Side-chain replacements in a minibinder against an Oscillospiraceae topoisomerase

The target is a topoisomerase from Oscillospiraceae, or possibly one domain of it.

Target sequence: MIDRRYNSGEQFVMYSKEEIEAARNTDMVRFLEQHEGFSFKSSDGWLICNEHDSLKINPDRYTWHWYSRNLFGKGAIDWLCKVNGYGFKDAVARLIMRGGEGI

Starting minibinder: QKSIAELLKKEISARYNEAAINPDPGLSADETADNIKLKIDKLFLKEATKRGIDPSSDEFMNELTEVYDVIEEAIKEGKKLAKALQ

Structure prediction before any mutation:
Amino acid sequence: MIDRRYNSGEQFVMYSKEEIEAARNTDMVRFLEQHEGFSFKSSDGWLICNEHDSLKINPDRYTWHWYSRNLFGKGAIDWLCKVNGYGFKDAVARLIMRGGEGI
Amino acid sequence: QKSIAELLKKEISARYNEAAINPDPGLSADETADNIKLKIDKLFLKEATKRGIDPSSDEFMNELTEVYDVIEEAIKEGKKLAKALQ
């Protein structure tokens, strides 16, 4: 049983409160530009994705809604988990560059 | 009509308090909080659909934002409860 935990590819990583908060405060727009290749335009108080016109972002709160895909959330952690299929710990790692994988 | 946040507030609070009382030993507190948020997402979508809120509307985004504010507060209160039970 011990070998399964060690050899499963899963790591027992404890992130500090500060590390998790940093991941939650990721500049979501910059993140999406860099990692999805998206671009955005401002329209009526929202950021609208040029590549997917059903994707809106609230620029002040980072709430986002991709309504053609029925996906929504807040911030980049939710995006990595809901859109890209990351587990929570892997999403945090990706955003703080601690042992994470590039997109 | 009540906001969806006000409608769901008691259930949101109850779910985070229950997790504090009966933590899952296989999950961290942050993983547990995220799993609860995913369940609340489904409740939000069900209620928004019931009300006929247009997914593309400002109303949808504003209601969603308010629910997430309630979730953030419930997470904080659950963490306080968990500490008090140690």

All structures and effects described here are computed, with outcomes taken from interface scores rather than from experiment.

The first variant combines D41Y in binder helix 2 with D58E in helix 3 and is far inferior to the starting design by the score. Originally, D41 lies against target F72 and forms a salt bridge with target K82, while D58 hydrogen-bonds to target W46. Tyrosine removes a charge and glutamate adds length, but the variant cannot be placed reliably on the target, and the two effects are not separable.

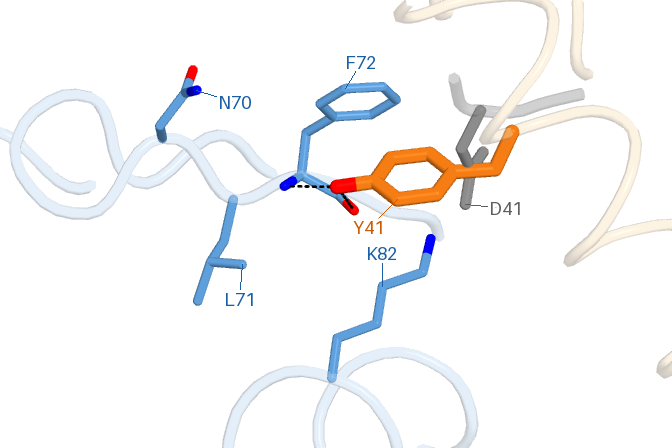
D41Y beside target N70, L71, F72 and K82, with the old side chain in gray, the new one in orange and target residues in blue. The close-ups each come from a single predicted structure, whose polar contacts are dashed; the text follows the consensus of the predictions, so the two can differ.

Pairing L38M in helix 2 with L64R in helix 3 also gives a far inferior score. L38 only grazes target K82, whereas L64 rests on target T63 and F72. No dependable complex is predicted. A charged arginine plausibly suits that aromatic surface poorly, although L64R is not tested alone.

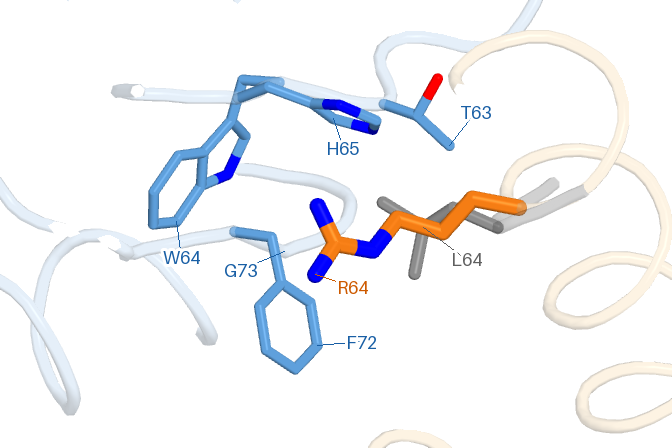
L64R with target T63, W64, H65, F72 and G73.

With L64V and Y68K, both in helix 3, the design is again far inferior. Y68 ordinarily covers target G73 and K74 and hydrogen-bonds to target K82. The variant's position on the target is uncertain; valine may be too short to fill the space of L64, and lysine may be repelled by the target lysines.

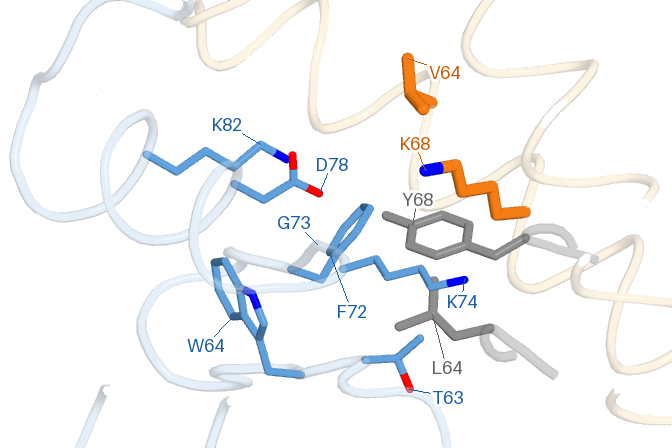
Y68K and L64V with target T63, W64, F72, G73, K74, D78 and K82.

The helix 2 replacement E31Y leaves the score essentially unchanged. Glutamate and tyrosine both lie against target F88, so the ring finds no new partner. The starting design remains the current lead.

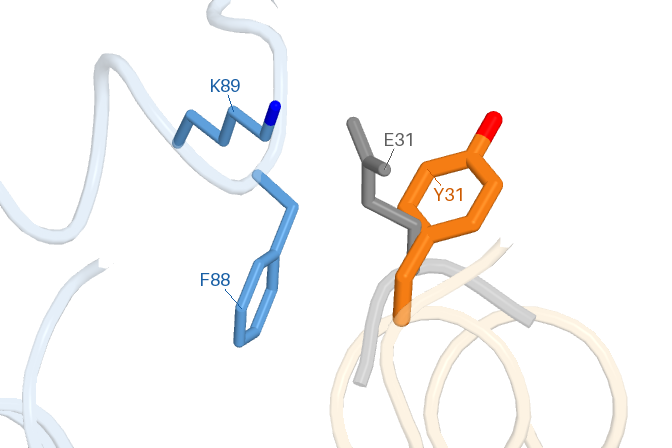
E31Y near target F88 and K89.

I75E, in helix 3, is superior by the score and is carried forward. Isoleucine makes no consistent target contact, and glutamate only brushes target R24. Elsewhere, binder M61 gains packing against target I57, and binder T65 against target T63. An acid may suit the surroundings of the arginine better than a hydrophobic group, but so marginal a contact does not fully explain the gain.

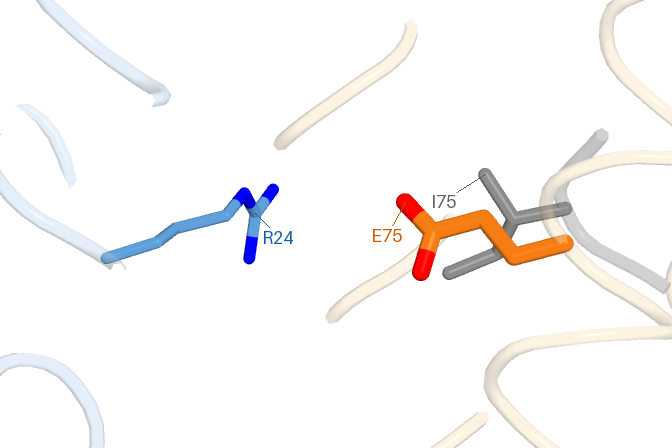
I75E near target R24.

On this new lead, M61Y in helix 3 is far inferior. Methionine nestles among target W46, K56, I57, W64 and H65, and with tyrosine no reliable arrangement of the complex emerges. A flexible side chain probably conforms to these strand residues more readily than a rigid ring.

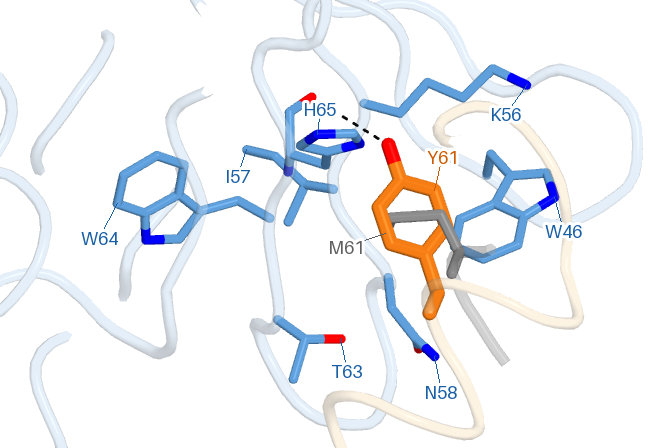
M61Y among target W46, K56, I57, N58, T63, W64 and H65.

The Y68S variant scores as far inferior to the current lead. Tyrosine spans target T63, G73 and K74 and hydrogen-bonds to target K82, whereas serine scarcely reaches T63 and K74. A hydroxyl is evidently insufficient without the reach and surface of the ring.

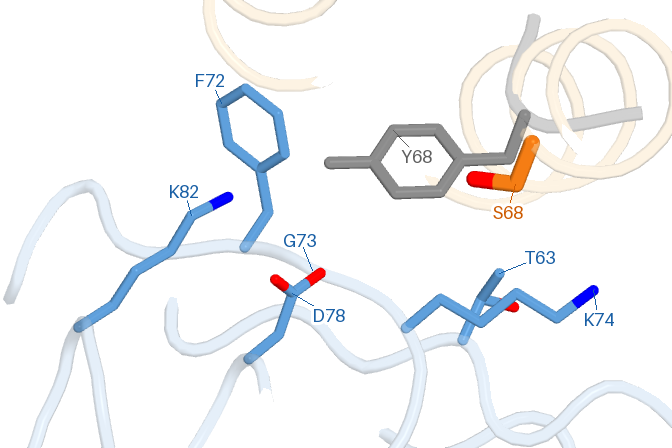
Y68S with target T63, F72, G73, K74, D78 and K82.

D58L is inferior by the score. Leucine still lies against target W46 but gives up the aspartate's hydrogen bond to that residue and its salt bridge with target K56. This suggests that the polar interactions matter beyond packing alone.

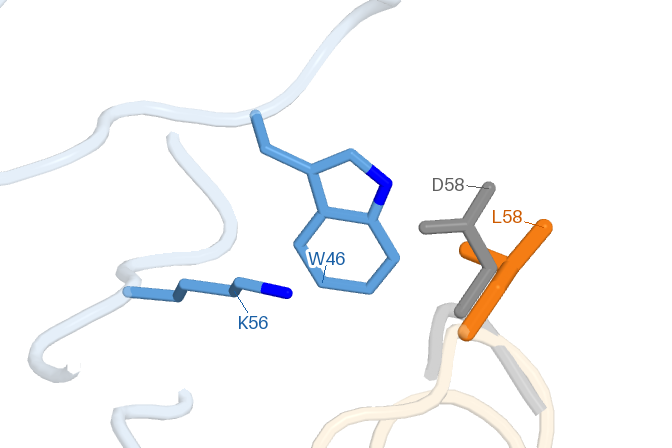
D58L beside target W46 and K56.

K37R, in helix 2, yields an inferior variant. Both side chains form a salt bridge with target D78, but arginine also brings its positive charge close to target K82. Repulsion is a possible cause, although lysine approaches K82 in some other models too.

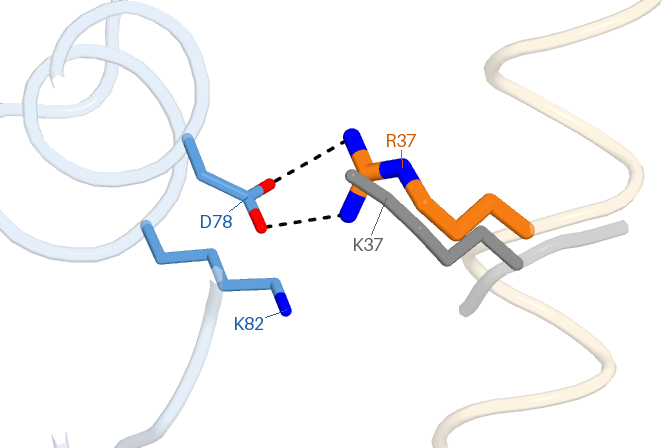
K37R with target D78 and K82.

Together, the helix 2 replacements D30M and D41Y are far inferior by the score. They remove the acids that pair with target R24 and K82, respectively, and no trustworthy complex is obtained. Lost charge pairing is a reasonable explanation, but the share of each replacement is unknown.

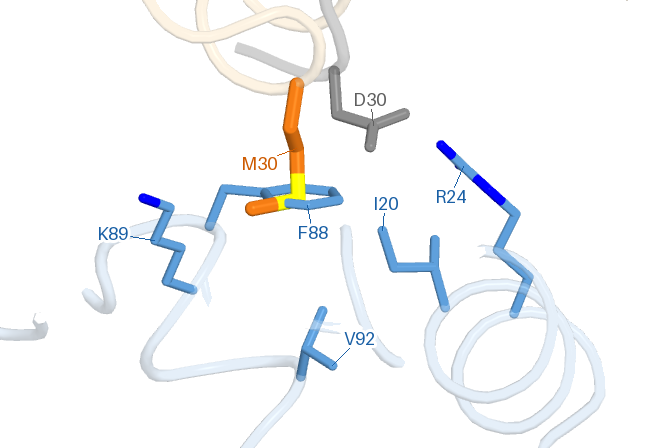
D30M, with the variant superimposed on the earlier design's pose, near target I20, R24, F88, K89 and V92.

A variant bearing Y68F and E75D is inferior to the current lead. Phenylalanine preserves the packing on target T63, G73 and K74 but cannot hydrogen-bond to target K82, and the shorter D75 loses the faint contact with target R24. The missing hydroxyl may be responsible, though this pair alone cannot establish it.

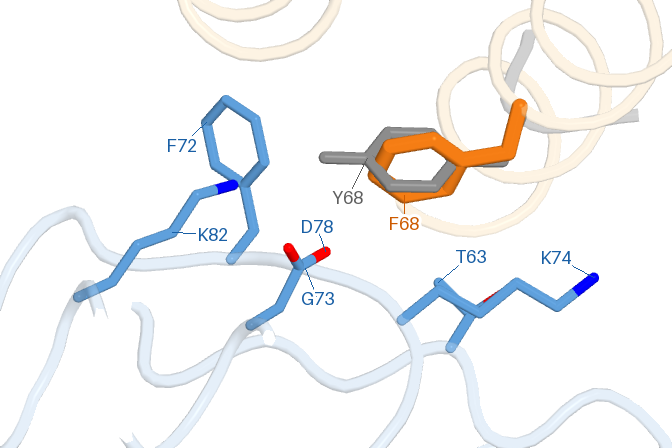
Y68F with target T63, F72, G73, K74, D78 and K82.

F60W, in helix 3, gives a superior score and joins I75E in the current lead. Tryptophan sits against the same target residues as phenylalanine, H65 and F72. As it acquires no new partner, the benefit presumably comes from the larger ring covering them more fully.

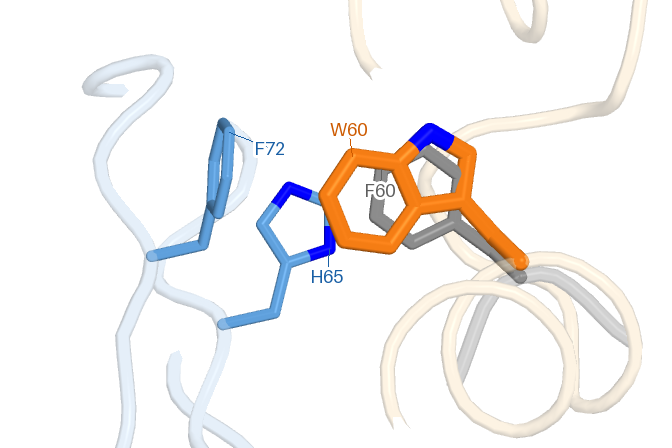
F60W against target H65 and F72.

The single replacement D41I is far inferior by the score. Isoleucine retains contact with target F72 but forfeits the salt bridge with target K82, and binder D30 also loses its packing on target I20 and F88. The charge at position 41 therefore appears important, consistent with both variants containing D41Y.

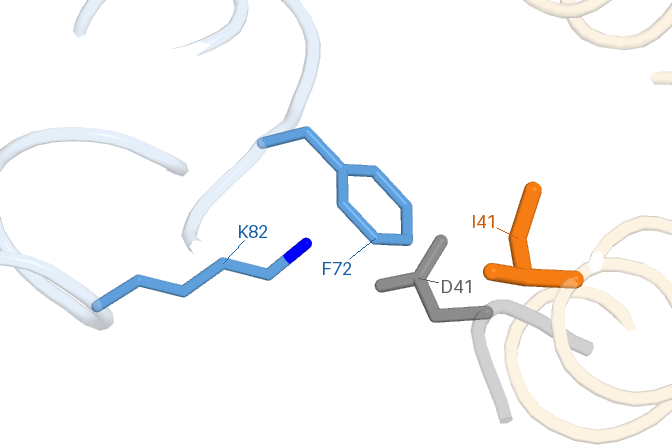
D41I beside target F72 and K82.

With D30Q, the design is inferior to the current lead. Aspartate touches target I20 and F88 and pairs with target R24, while neutral glutamine keeps only the F88 contact. An amide seems an inadequate substitute for an acid beside this arginine.

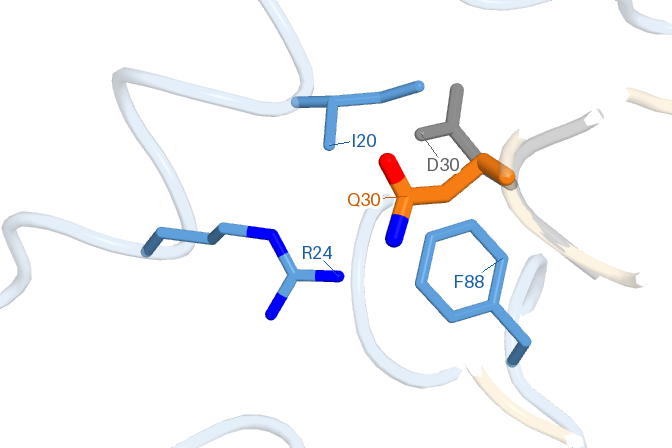
D30Q with target I20, R24 and F88.

The charge reversal E72K, in helix 3, is about equivalent by the score and is not retained. A salt bridge with target K74 gives way to a glancing contact, while packing shifts elsewhere along the helix, including a new contact between binder N62 and target W46. Either the bridge contributes little or these shifts offset its loss.

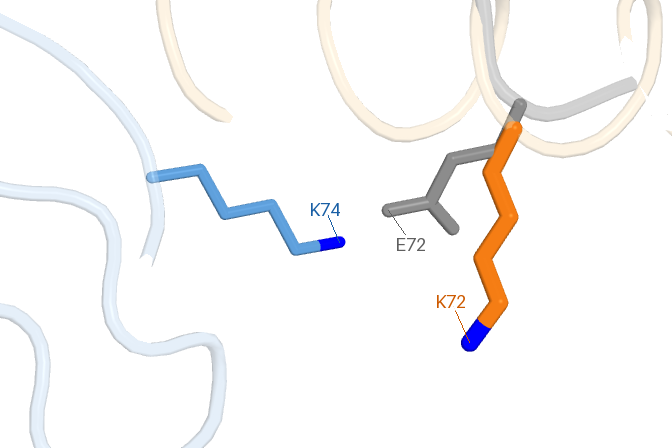
E72K near target K74.

Combining D34Y in helix 2 with K79E in helix 3 produces a superior variant, and both enter the current lead. D34 touches target F88 but places its negative charge near target D78. Tyrosine instead hydrogen-bonds to D78 and lies against target D78, C81 and F88. K79 has no persistent partner, whereas E79 forms a salt bridge with target K17. Binder E31 also gains contact with target F88 and K89. Both replacements look chemically favorable, and neither can be credited separately.

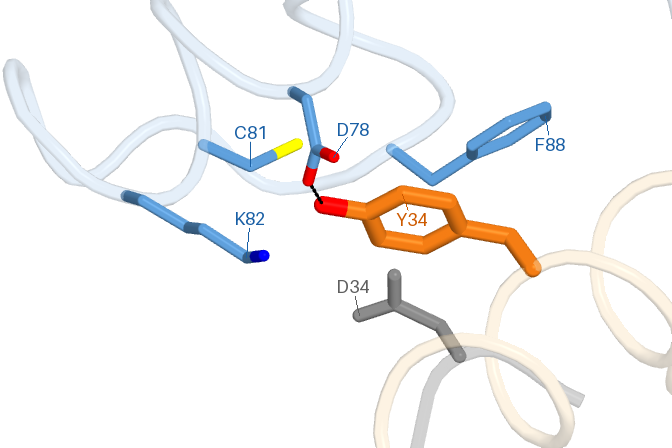
D34Y among target D78, C81, K82 and F88.

L27I, in a binder loop, together with M61Y is inferior by the score. Neither residue at position 27 engages the target steadily. Y61 is accommodated this time, contacting target W46, K56 and H65 and hydrogen-bonding to the H65 backbone, but it lacks methionine's contacts with target T63 and W64. Given the earlier result for M61Y alone, poorer fit at position 61 is the likelier cause.

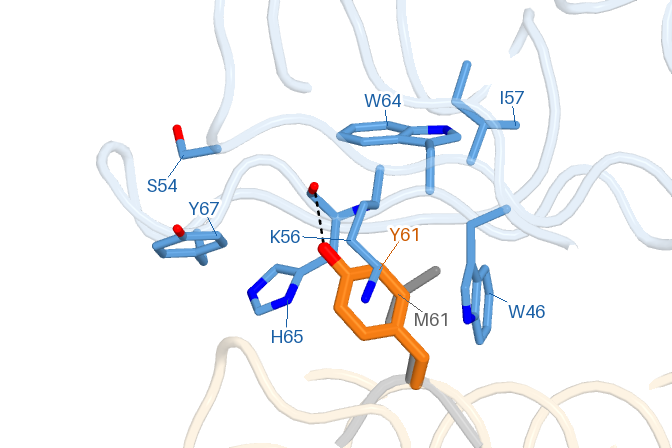
M61Y with target W46, S54, K56, I57, W64, H65 and Y67.

On its own, E75D is comparable to the current lead by the score and is not adopted. In this lead E75 forms a salt bridge with target R24, which aspartate hardly reaches, so the direct bridge seems dispensable. The result also points to Y68F as the costly part of the earlier pair, although the background differs.

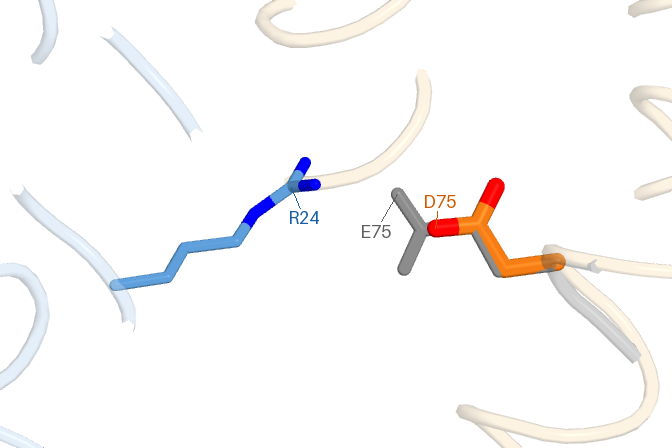
E75D near target R24.

The best design overall carries D34Y, F60W, I75E and K79E. It is far superior to the starting design by the score, and its interface is predicted with confidence.

Final minibinder: QKSIAELLKKEISARYNEAAINPDPGLSADETAYNIKLKIDKLFLKEATKRGIDPSSDEWMNELTEVYDVIEEAEKEGEKLAKALQ

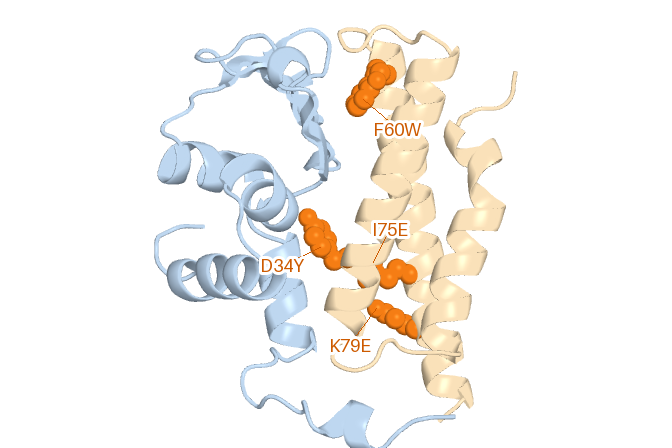
The whole final complex, with the target in pale blue, the binder in pale orange and side chains that differ from the start as orange spheres.

Against this target, the predictions favor a hydrophobic center bordered by acidic residues. On the target's strands, binder F44, L45, W60 and L64 gather around target F72, with tryptophan preferred to phenylalanine at position 60. Binder position 61 favors flexible methionine between target W46 and H65. Position 68 favors tyrosine over target G73 and K74, although its hydrogen bond to target K82 is absent from the final model. On the target's helices, binder Y34 against target D78 and F88 is favored jointly with binder E79 opposite target K17.

Predicted binding is best with aspartate at binder positions 30, 41 and 58, facing target R24, K82 and K56, respectively, and with lysine rather than arginine at position 37, facing target D78. Either acid serves at binder position 75, and positions 31 and 72 tolerate the replacements tried. The changes to avoid, according to the predictions, are neutralizing those aspartates, especially D41, removing the ring at position 68, placing tyrosine at position 61 and, on the weaker evidence of paired replacements, introducing positive charge at position 64 or 68.